The target is phosphoribosyl-ATP pyrophosphatase from Alkalilimnicola ehrlichii, an enzyme of histidine biosynthesis. Its site is mostly helical, with a short loop and a mix of hydrophobic and charged side chains.

Target sequence: MSEQRDILKALAEVLEERRQADPATSYVAKLHHKGLDAILKKVGEEATEAVVAAKGGDRSQVIYETADLWFHSLIMLSACDAGPDDVLAELERRFGLSGIDEKAARNGQ

Starting minibinder, 81 residues: SRFAGLSDDEVARIVAEIAREMIEEAKRNGESGSSFHRRARRTIASLGLSDRRKREALRVVKFHVYLNGPPDVAEQFARDQ

Here is the predicted structure of the unmutated complex.
């Protein structure tokens, strides 16, 4: 229960701090310094690894590669002045309130 | 072994501490990415972990390398995916 922390938010906060670090000593800072294309290259590479892992059927590898994809996706969001809360809010908008409420209203005729 | 009675989460926490210490040493000493990668593999191999837990431990190390480590260290781990 207390271990159900908002890990995406916590990680995004750390990654935002690393954005200002010295590119010579911080991988995250170096990605930002090199620019969006370098960040997008990492996102694409990790997405490919996740696809390969899923095709291979190894549950542990799928989780691992997806975590790496999410890690670099958070860096991409930061570079676009966004965060995980923006993505979660968008998903919640589509799924929770409007979708459920609309279906209930239509079926309740 | 020291880890046989521990949960996977407990092992990951210990490995995370090891990783943080190794990264700080690498920064102090200007350690190259290839030297760090070899040291990390030797350190993990010395823990007496199962093959599954060794793979998981290296994933924990890689995470901390990406989060806190220098670029050449992180890039070395990215090549070994």
């Amino acid at each position: 229960m207390s271990e159900q922390r908002d890990i995406l938010k916590a990680l995004a906060e750390v990654l935002e701090e690393r954005r200002q670090a010295d590119p010579a000593t911080s991988y995250v800072a170096k990605l930002h310094h090199k620019g969006l294309d370098a960040i997008l290259k990492k996102v694409g590479e990790e997405a490919t690894e996740a696809v390969v892992a899923a095709k291979g059927g190894d549950r542990s590898q799928v989780i691992y590669e997806t975590a790496d994809l999410w890690f670099h996706s958070l860096i991409m969001l930061s570079a676009c002045d966004a965060g995980p809360d923006d993505v979660l809010a968008e998903l919640e908008r589509r799924f929770g309130l409007s979708g459920i409420d609309e279906k209930a209203a239509r079926n309740g005729q | 072994s020291r880890f046989a009675g521990l949960s996977d989460d407990e092992v990951a926490r210990i490995v995370a501490e090891i990783a943080r210490e190794m990264i700080e040493e690498a920064k102090r000493n200007g350690e190259s990415g290839s030297s760090f990668h070899r040291r990390a593999r030797r350190t993990i191999a010395s823990l007496g972990l199962s093959d599954r837990r060794k793979r998981e431990a290296l994933r924990v190390v890689k995470f901390h390398v990406y989060l806190n480590g220098p670029p050449d260290v992180a890039e070395q781990f990215a090549r070994d995916q």

The binder meets this site with its third helix, the following loop and the start of its fourth helix. All structures and binding outcomes here are computed predictions, with no affinity measurements behind them. Each mutant is built on and compared with the current lead, initially the starting design, and every change is in the binder.

What does Phe63Gly + Leu67Gln + Ala78Ile do?

Prediction: It is expected to hurt badly, and no reliable complex emerges. In the current lead's third helix, Phe63 rests against the target's Leu11 and Phe71, and Leu67 against its Val14, while Ala78 in the fourth only grazes the target's Lys42. Removing a ring and making a leucine polar probably strips away hydrophobic contact.

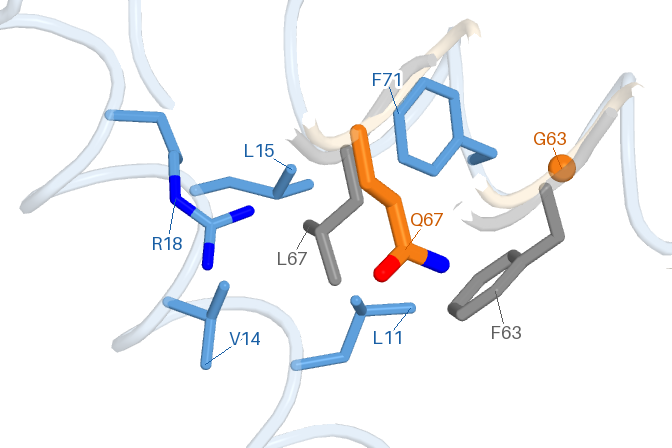
Leu67Gln and Phe63Gly near target Leu11, Val14 and Phe71, with old side chains gray, new ones orange and target residues blue. Dashes in these pictures mark polar contacts in a single prediction; the text goes by what most predictions agree on, which may be fewer bonds.

How does Leu67Tyr + Pro70Leu fare?

Prediction: This mutant underperforms heavily in silico, with no dependable placement. Besides touching the target's Val14, Leu67 hydrogen-bonds through its backbone to the target's Arg18, and the loop residue Pro70 lies on the target's Thr25. Tyrosine may be too bulky, or losing proline may loosen the loop.

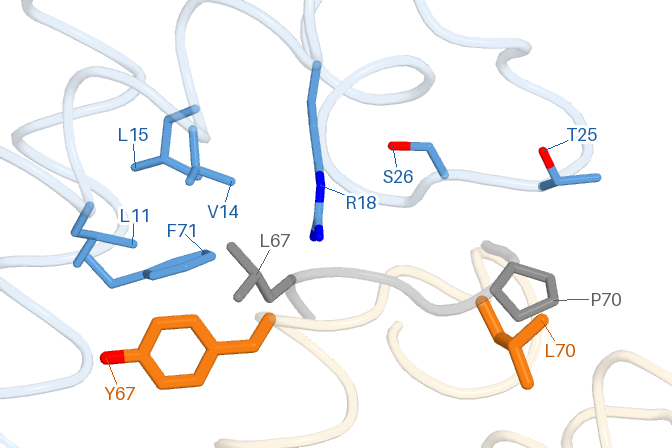
Leu67Tyr and Pro70Leu with target Val14, Arg18 and Thr25.

What about Phe63Leu + Pro71Ala + Glu75Gln?

Prediction: A large setback in silico leaves the binding geometry uncertain. Pro71 opens the fourth helix against the target's Ala24 to Tyr27 and Lys30, and Glu75 forms a salt bridge with that lysine. The mutant shrinks two contacting side chains and neutralizes a charge, so the cost cannot be assigned to one change.

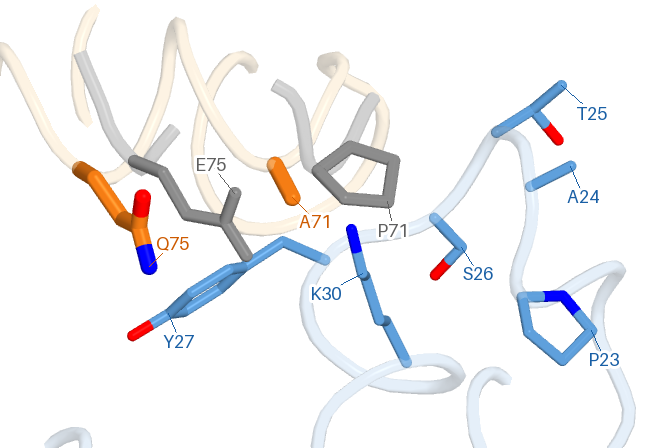
Pro71Ala and Glu75Gln beside target Ala24, Thr25, Tyr27 and Lys30.

How does Pro70Tyr + Glu75Arg compare?

Prediction: The pair is expected to hurt severely and yields no trustworthy arrangement. Arginine puts a positive charge where Glu75 pairs with the target's Lys30, which plausibly causes repulsion. Tyrosine also brings a much larger ring to the position beside the target's Thr25.

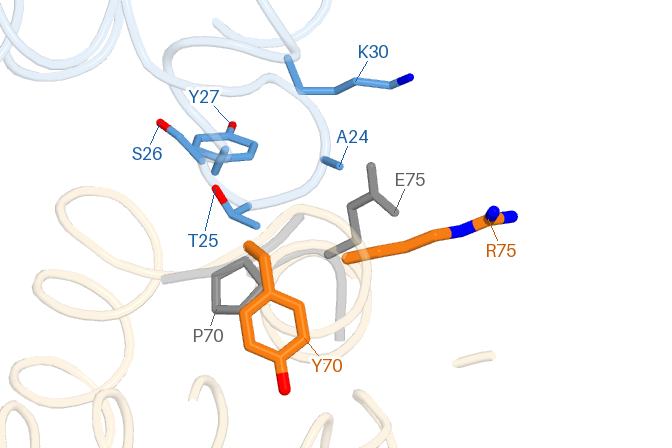
Pro70Tyr and Glu75Arg near target Thr25 and Lys30.

What happens with Asn68Tyr + Pro70Asn + Pro71Glu?

Prediction: It outperforms in silico and becomes the current lead. At the end of the third helix, Tyr68 replaces a hydrogen bond to the target's Arg18 with packing against that residue and the target's Val14. Asn70 stays on the target's Thr25. Glu71 gives up proline's spread over the target loop, but still touches the target's Lys30 and forms a salt bridge with its Lys34.

The binder's Leu67 also reaches the target's Leu11 and Leu15. The added packing and charge pairing may outweigh a new drawback, the binder's Lys27 lying near the like-charged target Arg18.

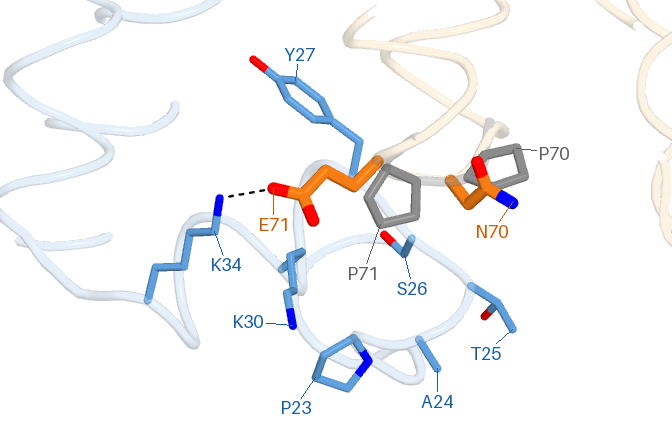
Pro71Glu and Pro70Asn with target Thr25, Lys30 and Lys34.

What is the effect of Leu67Pro + Ala78Val?

Prediction: The mutant falls far behind in silico and has no credible docked structure. Leu67 in the current lead nestles among the target's Leu11, Val14, Leu15 and Phe71. Proline cannot reach as far and tends to distort helices, making it a likelier cause than valine at the marginal position 78.

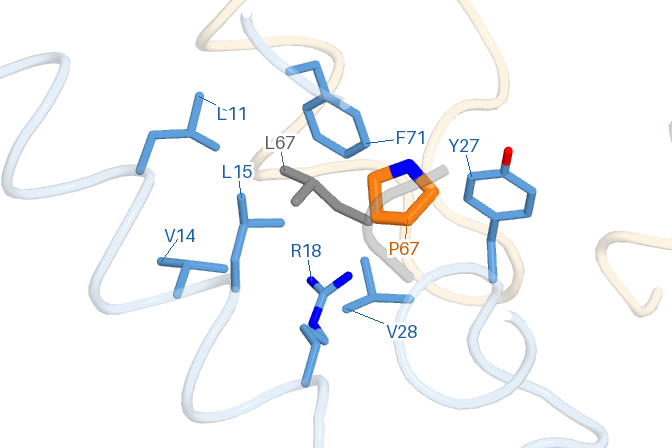
Leu67Pro among target Leu11, Val14, Leu15 and Phe71.

How does Phe63Tyr + Glu71Gln fare?

Prediction: These changes are expected to hurt greatly, and the complex cannot be modelled reliably. Tyrosine adds a hydroxyl to the ring facing the target's nonpolar Leu11 and Phe71, while glutamine removes the charge paired with its Lys34. Either small chemical difference could matter.

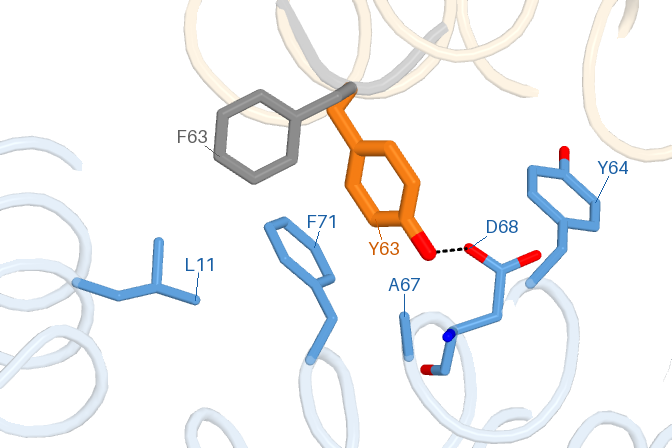
Phe63Tyr beside target Leu11 and Phe71.

What does Arg59Met + Gly69Gln + Glu71Gln do?

Prediction: It underperforms by a wide margin in silico, without a convincing placement. Arg59, in the third helix, hydrogen-bonds to the target's Ser60 and Gln61 and leans on its Tyr64. Gly69 makes a backbone-to-backbone hydrogen bond with the target's Tyr27, and a side chain there may strain the loop. Position 71 again loses its charge, so several explanations remain open.

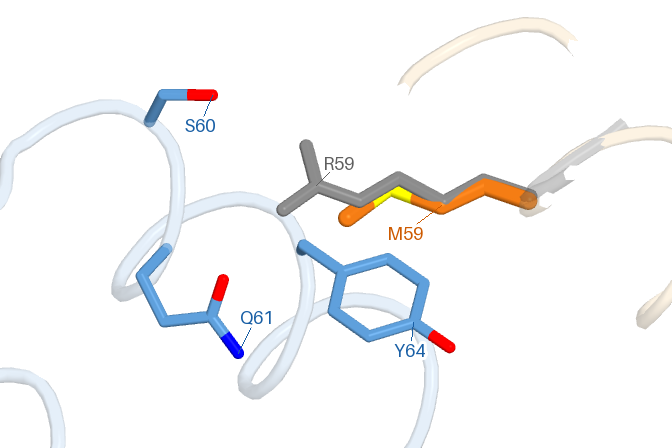
Arg59Met, laid onto the earlier design's pose, near target Ser60, Gln61 and Tyr64.

What about Tyr66Met + Tyr68Asn + Glu71Pro?

Prediction: The combination is expected to hurt substantially. Tyr66, in the third helix, sits against the target's Tyr27, Phe71 and His72, and methionine loses the histidine. Asn68 returns to hydrogen bonding with the target's Arg18, and Pro71 regains loop contact at the expense of the bridge to the target's Lys34. The binder's Leu67 also leaves the target's Leu11 and Leu15, suggesting that thinner packing contributes.

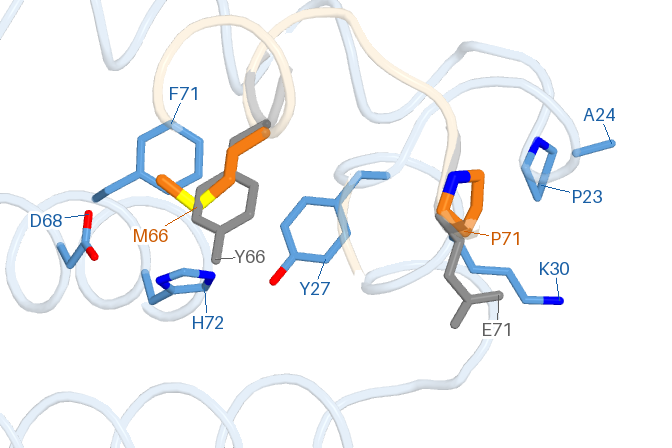
Tyr66Met and Glu71Pro with target Tyr27, Lys30, Phe71 and His72.

How does His64Gln + Asn70Pro + Glu71Pro compare?

Prediction: This mutant underperforms in silico. Binder position 64 has no stable contact either way, and position 70 stays on the target's Thr25. Pro71 covers the target loop but cannot pair with the target's Lys34, and the binder's Tyr68 slips off the target's Arg18. The broader loop contact apparently does not make up for these losses.

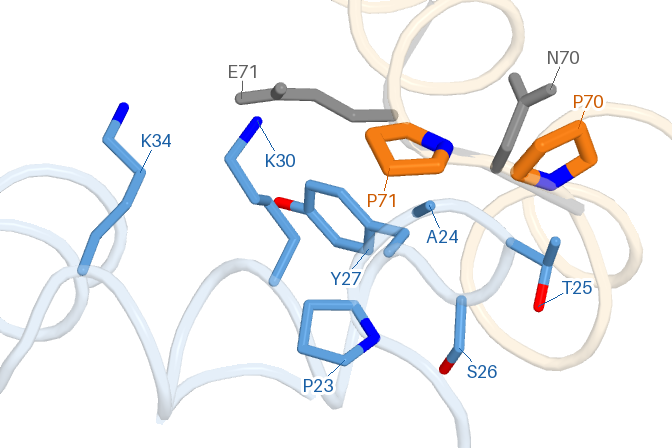
Glu71Pro and Asn70Pro near target Thr25, Tyr27, Lys30 and Lys34.

What happens with Arg59Ile + Tyr66Phe + Asn70Gln?

Prediction: A steep decline in silico comes with no well-defined complex. Isoleucine cannot make Arg59's side-chain hydrogen bonds, phenylalanine drops the hydroxyl from the ring beside the target's His72, and glutamine lengthens the residue at the target's Thr25. The earlier contacts do not reveal which matters most.

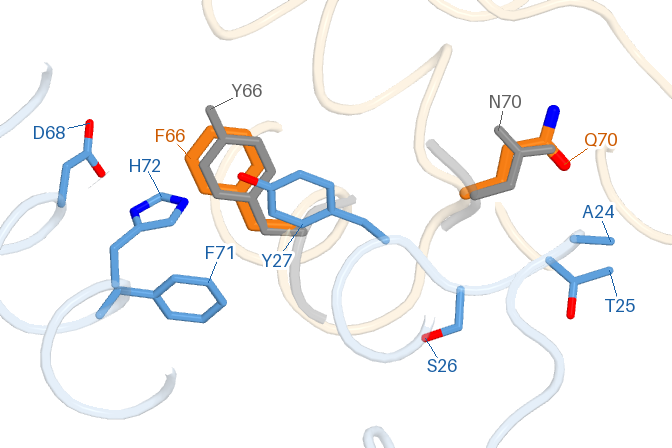
Tyr66Phe and Asn70Gln with target Thr25, Tyr27, Phe71 and His72.

What is the effect of Tyr66Phe + Tyr68Trp + Gly69Ala?

Prediction: It is expected to hurt considerably, and the binder's position is unresolved. Tryptophan enlarges the ring by the target's Arg18, and alanine restricts the backbone that bonds to its Tyr27. Tyr66Phe appears in another losing mutant here, which raises suspicion without isolating it.

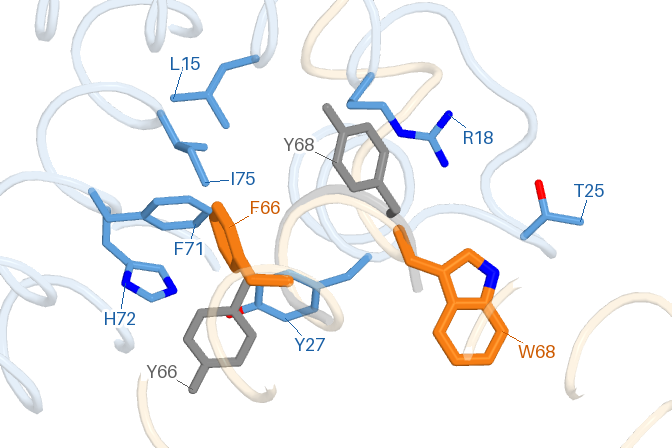
Tyr66Phe and Tyr68Trp, laid onto the earlier design's pose, near target Arg18, Tyr27 and His72.

How does Leu67Tyr + Tyr68Trp + Glu75Arg fare?

Prediction: The current lead far outperforms it in silico, and no secure fit is found. Glu75 no longer has a lasting target contact in the current lead, so a broken salt bridge is an unlikely explanation. More plausibly, larger rings at neighboring positions crowd the surface around the target's Val14 and Arg18.

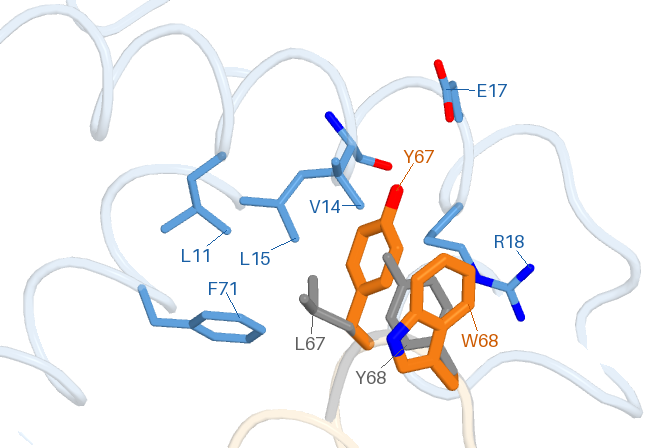
Leu67Tyr and Tyr68Trp, laid onto the earlier design's pose, by target Val14, Leu15 and Arg18.

What does Arg59His + Tyr66Trp + Asp80Leu do?

Prediction: This set is expected to help, and it is carried forward as the current lead. Trp66 keeps tyrosine's partners and adds the target's Asp68. His59 still lies on the target's Tyr64, although the hydrogen bonds to its Ser60 and Gln61 disappear, as does the bond from the binder's Lys62 to that tyrosine. Those bonds therefore seem dispensable here. Position 80, in the binder's tail, makes no persistent contact before or after, and no single change can claim the gain.

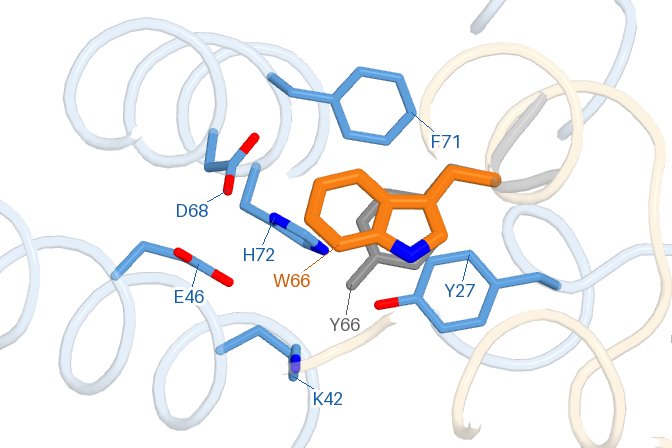
Tyr66Trp among target Tyr27, Asp68, Phe71 and His72.

What about His37Phe + Trp66Tyr?

Prediction: The mutant outperforms in silico and takes over as the current lead. Tyr66 gives up the target's Asp68 while keeping its Tyr27, Phe71 and His72, so tryptophan's extra reach appears unnecessary. The binder's Arg55 gains a hydrogen bond to the target's Gln61. Position 37, in the second helix, has no steady target contact with either side chain. It might act through the binder's fold, but the contacts do not settle this.

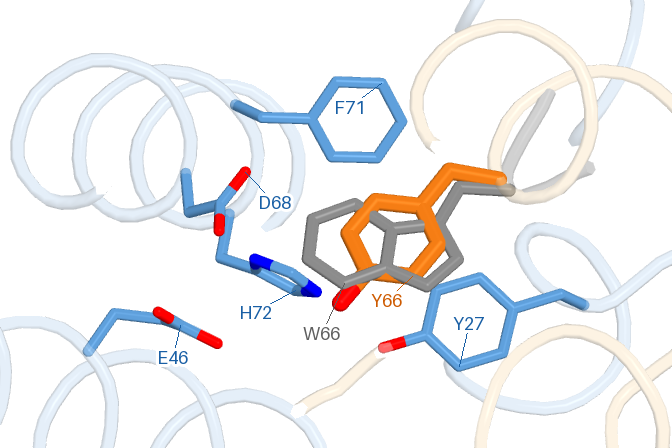
Trp66Tyr with target Tyr27, Asp68, Phe71 and His72.

How does Tyr68Ala + Gln81Ile compare?

Prediction: It is expected to hurt. Alanine loses the ring's contact with the target's Arg18 and merely brushes its Thr25, while the binder's Leu67 parts from the target's Phe71. The binder's terminal residue only skims the target in either form, so lost packing around position 68 is the likelier cause.

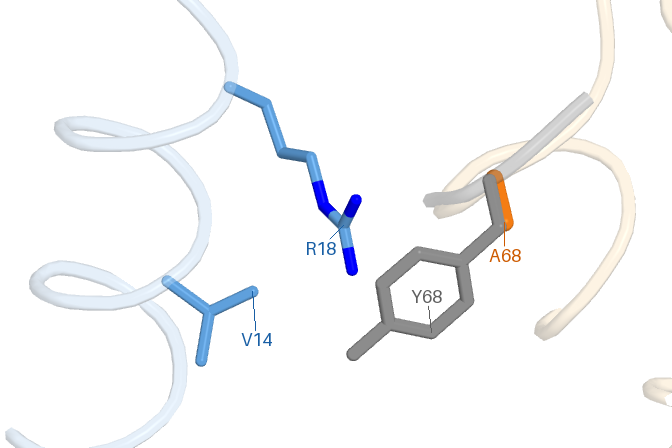
Tyr68Ala near target Val14 and Arg18.

What happens with His59Leu + Tyr66Gln?

Prediction: This mutant underperforms sharply in silico. Leu59 remains against the target's Tyr64, but the binder's Arg55 loses its packing there. Gln66 keeps the target's Tyr27 and Phe71 and misses its His72, just as methionine does. A flexible chain may fill this aromatic surface less well than a ring, though position 59 could share the cost.

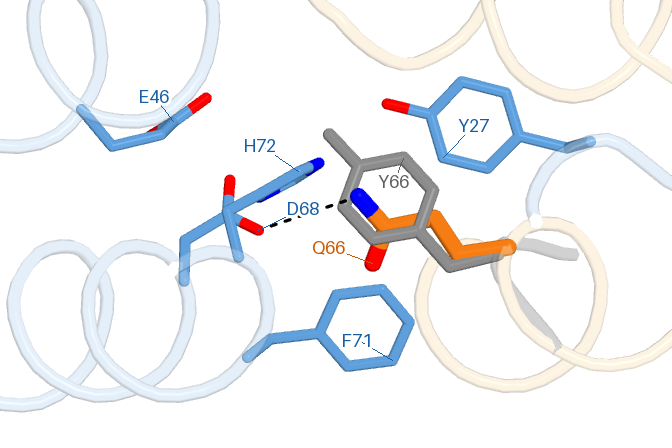
Tyr66Gln beside target Tyr27, Phe71 and His72.

The best design overall is the lead produced by His37Phe + Trp66Tyr. It far outperforms the starting design in silico, with a confidently modelled interface, and differs from it by His37Phe + Arg59His + Asn68Tyr + Pro70Asn + Pro71Glu + Asp80Leu.

Final sequence: SRFAGLSDDEVARIVAEIAREMIEEAKRNGESGSSFFRRARRTIASLGLSDRRKREALHVVKFHVYLYGNEDVAEQFARLQ

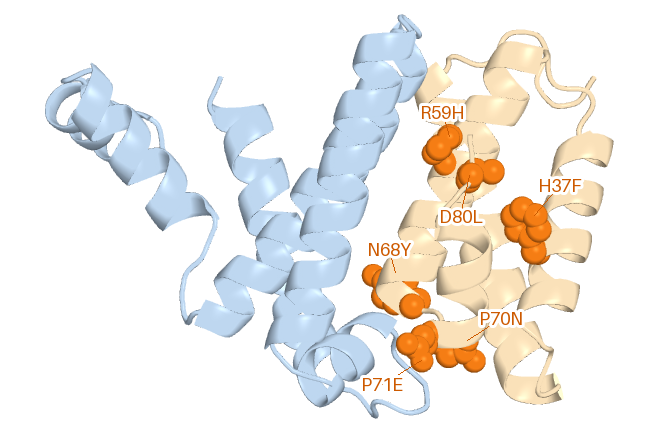
The whole final complex, with the target pale blue, the binder pale orange and side chains that differ from the start as orange spheres.

What, then, does this target want from a binder?

The predictions favor a hydrophobic center on the third helix, with Phe63 and Leu67 covering the target's Leu11, Val14, Leu15 and Phe71. Position 66 suits tyrosine or tryptophan, large rings with a polar group that reach the target's Tyr27, Phe71 and His72. Tyr68 lies on the target's Arg18, Gly69 bonds to the backbone of its Tyr27, and Asn70 touches its Thr25.

Around this center, the favored design uses complementary charges: Glu71 with the target's Lys34, Lys62 with its Asp68 and Arg55 with its Asp58. His59 and Arg55 also rest on the target's Tyr64.

The predictions argue against replacing binder residues Phe63, Leu67 or Gly69, putting phenylalanine or a flexible chain at 66, using alanine or tryptophan at 68, and removing the negative charge at 71. Because every mutant combines changes, these preferences are inferred from the pattern, and none is tested alone.